# Imm8 family immunity protein (Moraxella): reading a binder mutation by mutation

Target, Imm8 family immunity protein: MKAQLKAIIVEEISEALSELHPKPLGEFALDLRLVIGVDGKIGGDDFYLTICTPAYLSQLADECYDVMGCSYLIVNHFDYNKIKQIIERYICYATGDSWYQLAMQIGTFARWEFDNYFENN

Starting binder, a 64-residue minibinder: MTKEEAIEIAKELVAEDVERAKSLGLSKNYLVSRFLPDYIVDVHIVLDGETGELSAEIIDVSPN

This is the structural model for those sequences.
Amino acid sequence: MKAQLKAIIVEEISEALSELHPKPLGEFALDLRLVIGVDGKIGGDDFYLTICTPAYLSQLADECYDVMGCSYLIVNHFDYNKIKQIIERYICYATGDSWYQLAMQIGTFARWEFDNYFENN
Amino acid sequence: MTKEEAIEIAKELVAEDVERAKSLGLSKNYLVSRFLPDYIVDVHIVLDGETGELSAEIIDVSPN
């Protein structure tokens, strides 16, 4: 059984990014909602991934003292096609006999909407 | 699959997402790229700031 990227959903960036005083160079973050499901089937589950720069994480750690967790893809600049290819590559690494097994593996790099919600294999 | 089939599937999927957004009280615009077997369908979900209504428009259909 294999997983496949079905959709990328992003909040339309508010005018705030275009209207803000320029942030320091390299402070960038974009929250993605990924739809990932079984290869050959329509639809899937939601997974959340933040695309960001090292400077964004540094600022977040300064504001909050720490950053604990996964679900960040760290890049030095935004390149949609490269980011999509990276996401697809990491999804392709997941292998298993059930969707739960695939979703748990994908959950190591993108927050699964049902993480710790389902107890079956 | 045909281009017309891809558009119809995408409309159904996006319509479900719009209804979910309404039920959750979400109030934002979204860009959706749906990766179907032969086509990528790009959809713009728009919030009307005065009415709170969400609507969707297919803005591009391209080969996958």

Every effect on binding described here, like every structure, is computed and has not been measured.

## L13->I + D17->E

What happens when two positions on the binder's first helix change together, L13->I + D17->E?

Prediction: computed binding goes down, and the starting design stays the incumbent. L13 rests against target I42, and I13 loses that contact. D17 has no steady partner, while E17 forms a salt bridge with target R33. Elsewhere, binder L31 gains target L17, but Y30 lets go of I9 and H44 of E12. A likely reading is that one new charge pair does not repay the lost packing.

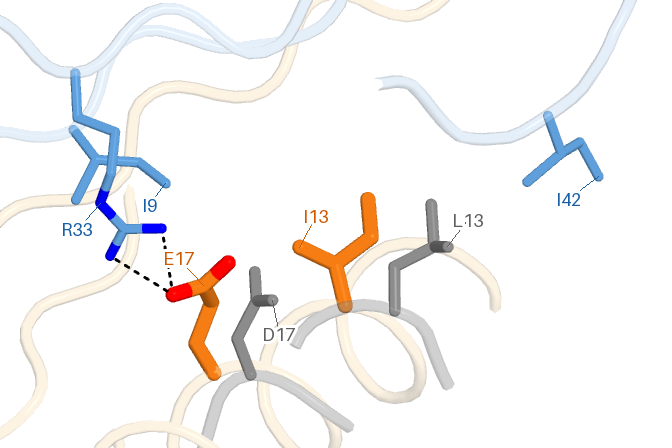
Close-up of L13->I + D17->E with target I9, R33 and I42; the old side chains are gray, the new ones orange and the target's residues blue. In every panel, a dashed line is a polar contact in that particular model; the text counts only contacts that most of the models share.

## K28->Y + N29->W

Can the start of the binder's first strand take two aromatic residues, K28->Y + N29->W?

Prediction: the pair is strongly damaging, and the incumbent is unchanged. K28 packs against target E11 and forms a salt bridge with it. N29 pairs backbone to backbone with E12, and its side chain hydrogen-bonds to E12 too. The model finds no reliable placement for the candidate, so its new contacts can't be read. One plausible factor is charge: Y28 has no positive charge to offer E11.

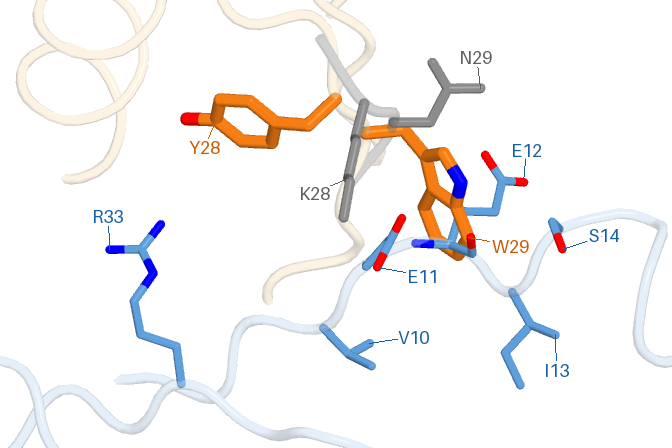
Close-up of K28->Y + N29->W, laid onto the earlier design's pose, with target V10, E11, E12, I13, S14 and R33.

## Y30->F + L31->A

Midway along the same strand, what do Y30->F + L31->A do?

Prediction: computed binding drops, so neither mutation is kept. Y30 lies against target I9, V10 and E11; F30 keeps I9 and E11 but loses V10. A31 retains the backbone pairing that L31 has with V10, and it touches I13 and L17. Nearby, K28 gains contact with E12, N29 loses its packing there, and H44 moves from E12 to S14. These mixed changes don't clearly explain the drop, though alanine's smaller nonpolar surface may contribute.

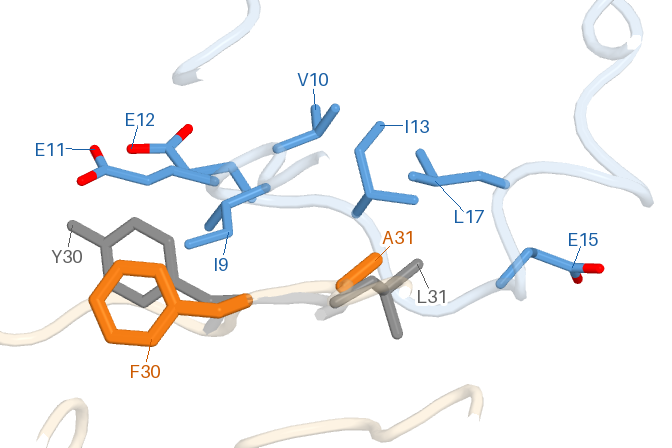
Close-up of Y30->F + L31->A with target I9, V10, E11, E12, I13, E15 and L17.

## S33->L + F35->W

Does more nonpolar bulk help near the end of this strand, as S33->L + F35->W?

Prediction: the result is much worse computed binding, and the incumbent stands. S33 pairs through its backbone with target I8. F35 pairs the same way with K6, and its ring packs against L5, K6, A7, I8 and K84. No dependable pose emerges for the candidate. Tryptophan is larger than phenylalanine and may not fit the same space, but L33 could equally be at fault.

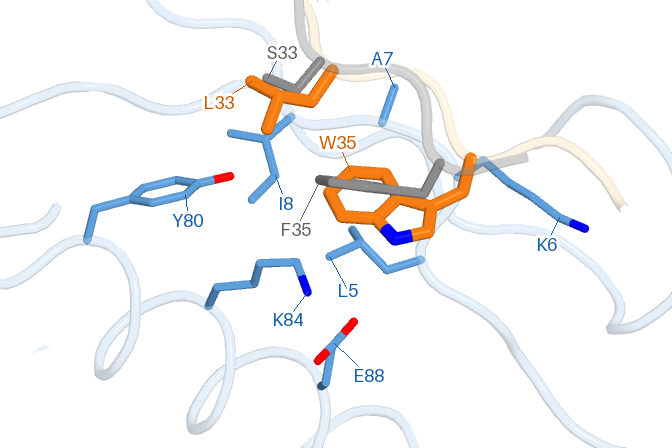
Close-up of S33->L + F35->W with target L5, K6, A7, I8, Y80, K84 and E88.

## R20->H + F35->H

What if histidine goes in at two places, one on the helix and one on the strand: R20->H + F35->H?

Prediction: this is heavily damaging, and the incumbent remains. R20 sits near target R33, a like charge, while forming a salt bridge with D46. F35 has the broad packing and backbone pairing already described. The model can't place this candidate with confidence. Histidine is more polar than phenylalanine, which probably suits the largely nonpolar surroundings of position 35 less well.

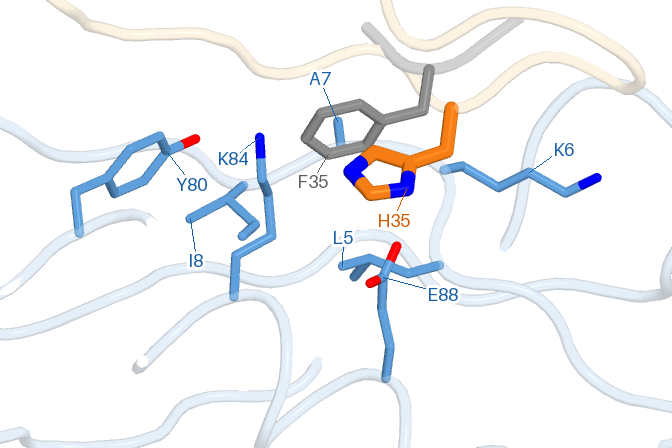
Close-up of F35->H with target L5, K6, A7, I8, Y80, K84 and E88.

## N29->S + H44->K

Two binder residues meet target E12 from neighboring strands. How does N29->S + H44->K fare?

Prediction: computed binding goes down, and both mutations are set aside. S29 keeps the backbone pairing and packing with E12 but loses the side-chain hydrogen bond that N29 makes. H44 also hydrogen-bonds to E12; K44 replaces that with a salt bridge and still packs there. The added charge pair apparently fails to make up for what is lost, though the two effects can't be separated.

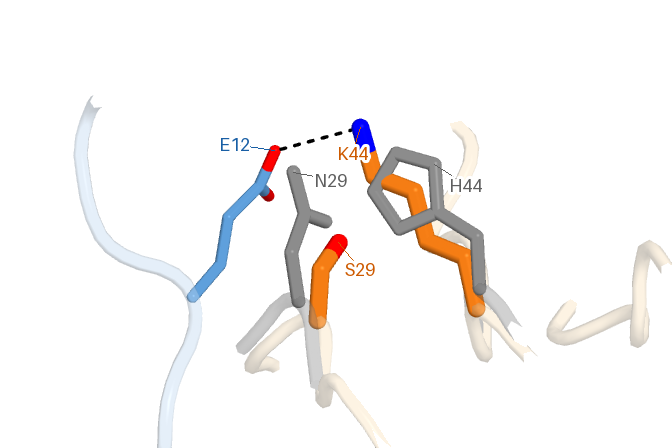
Close-up of N29->S + H44->K with target E12.

## S33->I + R34->H

What follows from changing two adjacent strand residues, S33->I + R34->H?

Prediction: the pair is advantageous, and this candidate becomes the incumbent, so both mutations are carried forward. I33 keeps the backbone pairing with target I8. R34 packs against A7, whereas H34 makes only light contact with K6 and A7. On the helix, L13 loses I42. The listed contacts don't explain the gain, and nothing here shows which mutation matters more.

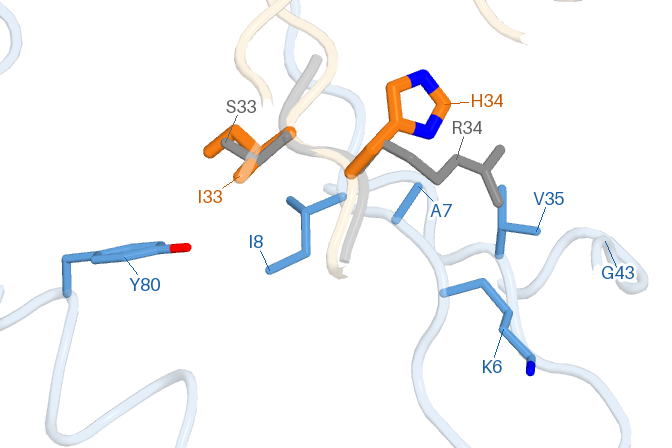
Close-up of S33->I + R34->H with target K6, A7, I8, V35, G43 and Y80.

## F35->N + I40->E

With I33 and H34 in place, can polar groups serve at the far end of the interface, as F35->N + I40->E?

Prediction: computed binding falls, and the incumbent holds. N35 keeps its backbone pairing with target K6 and hydrogen-bonds to the backbone of L5 and to K84 and E88. It still packs on K6 but gives up L5, A7, I8 and K84 as packing partners. I40 has no steady contact; E40 hydrogen-bonds to Y80, packs on it and forms a salt bridge with K84. L31 and I33 gain nonpolar contacts, while N29 and H44 lose contacts with E12. Perhaps the new polar contacts don't replace the ring's nonpolar packing.

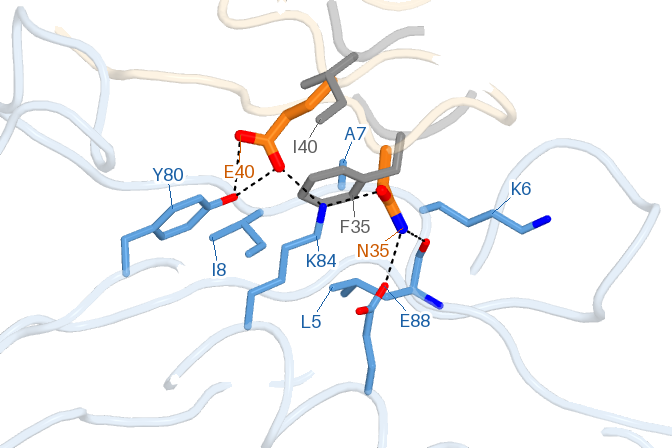
Close-up of F35->N + I40->E with target L5, K6, A7, I8, Y80, K84 and E88.

## F35->W + H44->D

Tryptophan returns at position 35, now with an acid on the second strand: F35->W + H44->D. What is the outcome?

Prediction: computed binding goes down sharply, leaving the incumbent in place. F35 packs against target L5, K6, A7, I8 and K84, and H44 is bonded to E12. The candidate has no trustworthy pose. D44 would bring a negative charge toward the negative E12, a plausible penalty, but W35 may be just as responsible.

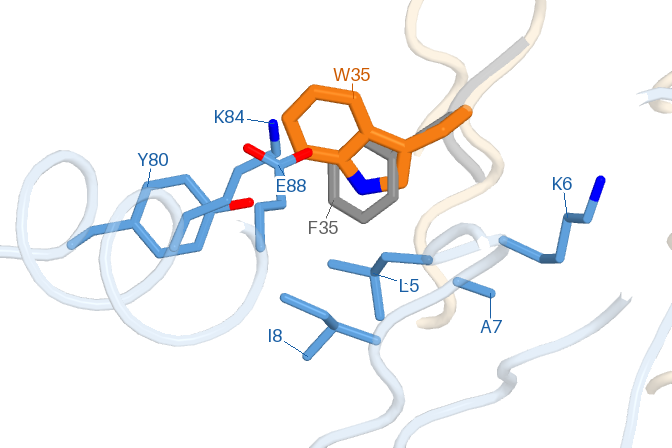
Close-up of F35->W, laid onto the earlier design's pose, with target L5, K6, A7, I8, Y80, K84 and E88.

## T2->S + I33->S

What if position 33 goes back to serine, alongside a small change near the binder's start: T2->S + I33->S?

Prediction: the pair is tolerated, with computed binding about level, so the incumbent keeps I33 and T2. Position 2 has no steady target contact before or after. S33 holds the same backbone pairing with target I8 as I33. R20 picks up a salt bridge with E113, and L31 touches E12. The likely message is that the side chain at 33 matters little when the backbone pairing survives.

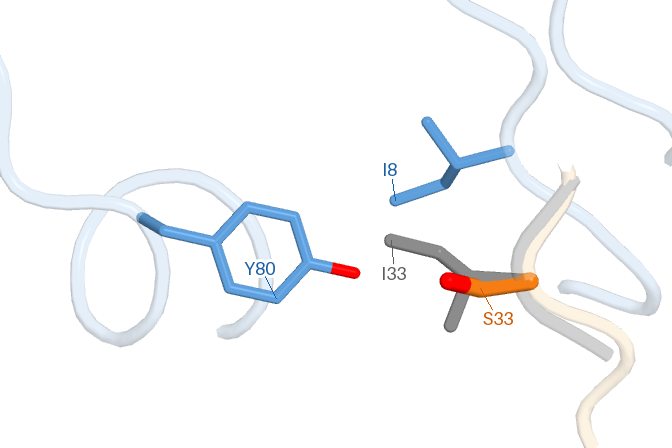
Close-up of I33->S with target I8 and Y80.

## N29->K + V32->T

Would another positive charge near the target's acidic residues help, as N29->K + V32->T?

Prediction: it is strongly damaging, and the incumbent stays. K29 packs on target E11 and forms a salt bridge with it, but the backbone pairing with E12 is gone. T32 gains a backbone pairing with V10 and loses V32's packing on I9. The whole pose shifts: K28 leaves E11 for S14, Y30 also leaves E11, and D17 pairs with R33 while sitting near E11. K29 seems to take over K28's charge pairing rather than add to it.

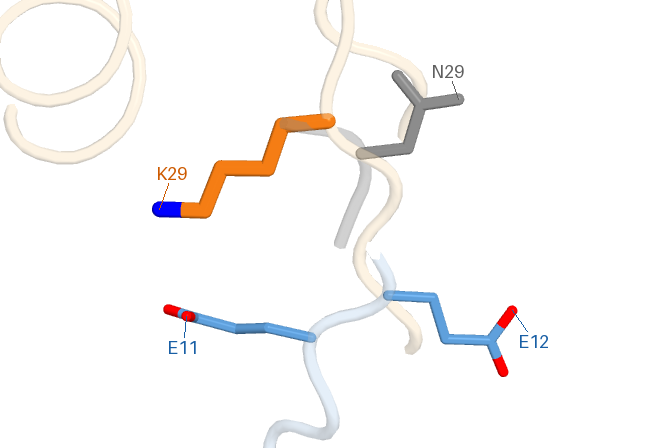
Close-up of N29->K with target E11 and E12.

## L31->I + I33->K

How do a change of shape and a change of charge on the central strand work out, as L31->I + I33->K?

Prediction: computed binding declines, and neither mutation is adopted. L31 packs on target V10 and L17; I31 loses both, keeping only the backbone pairing with V10. K33 keeps its pairing with I8 and packs on L17 and Y80. The lost nonpolar packing at 31 is a reasonable suspect, though K33 can't be cleared.

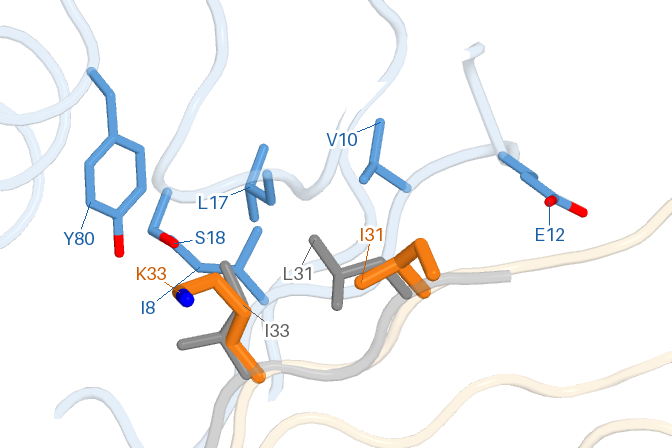
Close-up of L31->I + I33->K with target I8, V10, E12, L17, S18 and Y80.

## L26->A + F35->N

Asparagine is back at 35, this time with a trimmed loop residue: L26->A + F35->N. Does the new partner change the picture?

Prediction: computed binding is far lower, and the incumbent is retained. L26 makes only slight contact with target R33, while F35 has its wide packing and its pairing with K6. The model gives no reliable pose. Both mutations remove nonpolar surface, which may be the common problem.

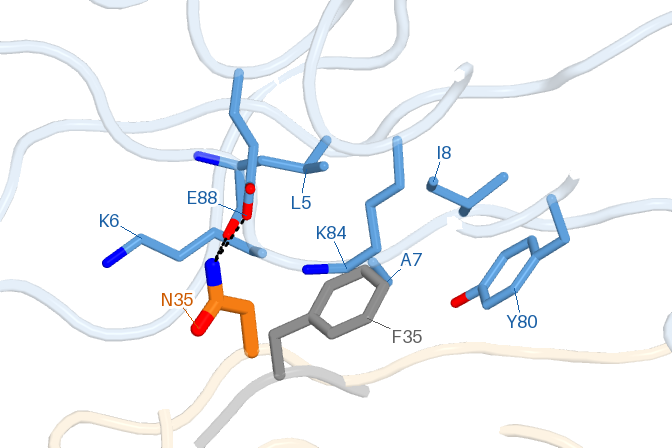
Close-up of F35->N with target L5, K6, A7, I8, Y80, K84 and E88.

## L24->T + L31->A

What do two smaller side chains do, one on the helix and one on the strand: L24->T + L31->A?

Prediction: the pair is severely damaging, so the incumbent carries on. L24 grazes target R33, and T24 loses even that. A31 keeps the backbone pairing with V10 but swaps L31's packing on V10 and L17 for I13. The pose shifts, K28 loses E11 altogether, and H44 loses its hydrogen bond to E12, though I33 gains L17. Less nonpolar bulk probably anchors the binder less firmly.

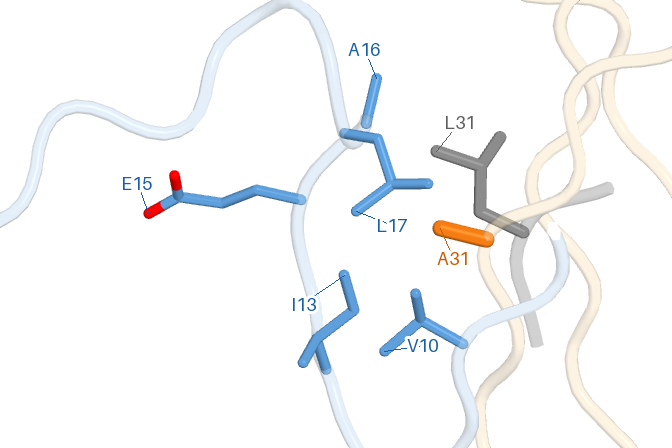
Close-up of L31->A with target V10, I13, E15, A16 and L17.

## Y30->A + F35->L

Does the strand need its aromatic rings? Consider Y30->A + F35->L.

Prediction: computed binding falls steeply, and both rings stay in the incumbent. Y30 packs on target I9, V10 and E11; A30 keeps only E11. L35 retains L5, K6, K84 and the backbone pairing with K6, but loses A7 and I8. K28 switches its salt bridge from E11 to E12, L26 gains E11, and R20 is no longer close to R33. The loss of side-chain size at both positions fits the result.

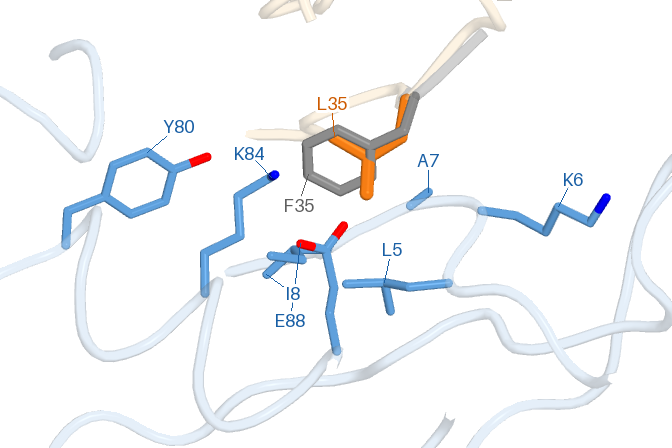
Close-up of F35->L with target L5, K6, A7, I8, Y80, K84 and E88.

## R20->K + N29->S

Serine gets another look at position 29, now with a conservative helix change: R20->K + N29->S. What happens?

Prediction: computed binding goes up by a large margin, and the candidate becomes the incumbent with both mutations. R20 has a salt bridge with target D46 but lies near the like-charged R33; K20 has no steady contact. S29 keeps the backbone pairing with E12, and its backbone and side chain both make further hydrogen bonds there. The pose shifts: L13's backbone bonds to R33, and D17 forms a salt bridge with R33 despite lying near E11. K28 loses its packing on E11, and H44 its contacts with E12. Serine's small polar side chain may suit E12 in this pose, but R20->K shares any credit.

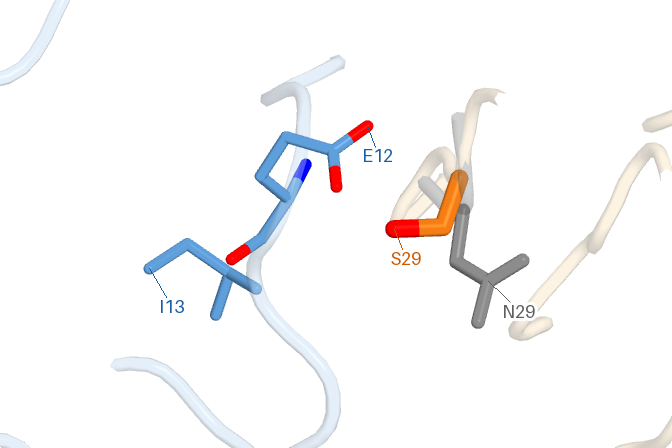
Close-up of N29->S with target E12 and I13.

## The overall best

The last candidate is the best of the series, predicted to be far better than the start. It carries R20->K, N29->S, S33->I and R34->H.

Final binder: MTKEEAIEIAKELVAEDVEKAKSLGLSKSYLVIHFLPDYIVDVHIVLDGETGELSAEIIDVSPN

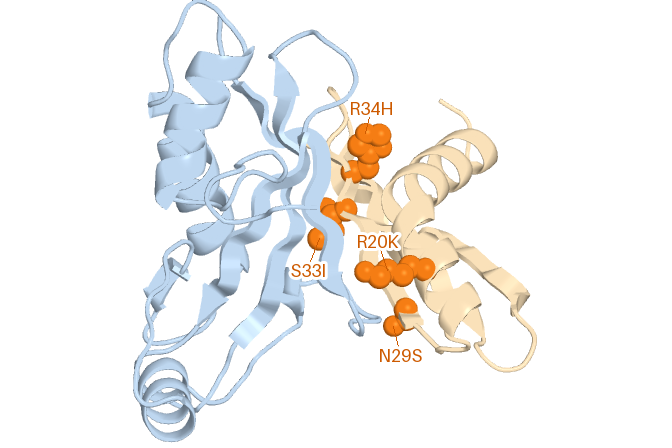
The whole final complex, with the target pale blue, the binder pale orange and the side chains that differ from the start as orange spheres.

## What this target wants from a binder

The predictions favor a binder strand, residues 28 to 35, laid along target residues L5 to E12. Backbone pairing from positions 29, 31, 33 and 35 holds it there.

Position 35 wants phenylalanine. Tryptophan, histidine, asparagine and leucine all appear only in losing pairs, so the preference is consistent, though never tested alone. Position 31 favors leucine, since alanine and isoleucine also lose in every pair. Tyrosine at 30 and valine at 32 look worth keeping, on thinner evidence.

Near the acidic E11 and E12, keep a lysine at 28 and a small polar residue at 29. Serine at 29 loses beside H44->K and wins beside R20->K, so its value depends on context. Position 33 accepts serine or isoleucine about equally; leucine and lysine there appear only in losing pairs. On the helix, D17 can pair with target R33.

What to avoid is polar replacement or trimming at 35, lost nonpolar bulk at 31, and bulky or charged residues at 29. An acid at 44, facing E12, is also a doubtful choice. Because every candidate pairs two mutations, these are leanings to test one at a time.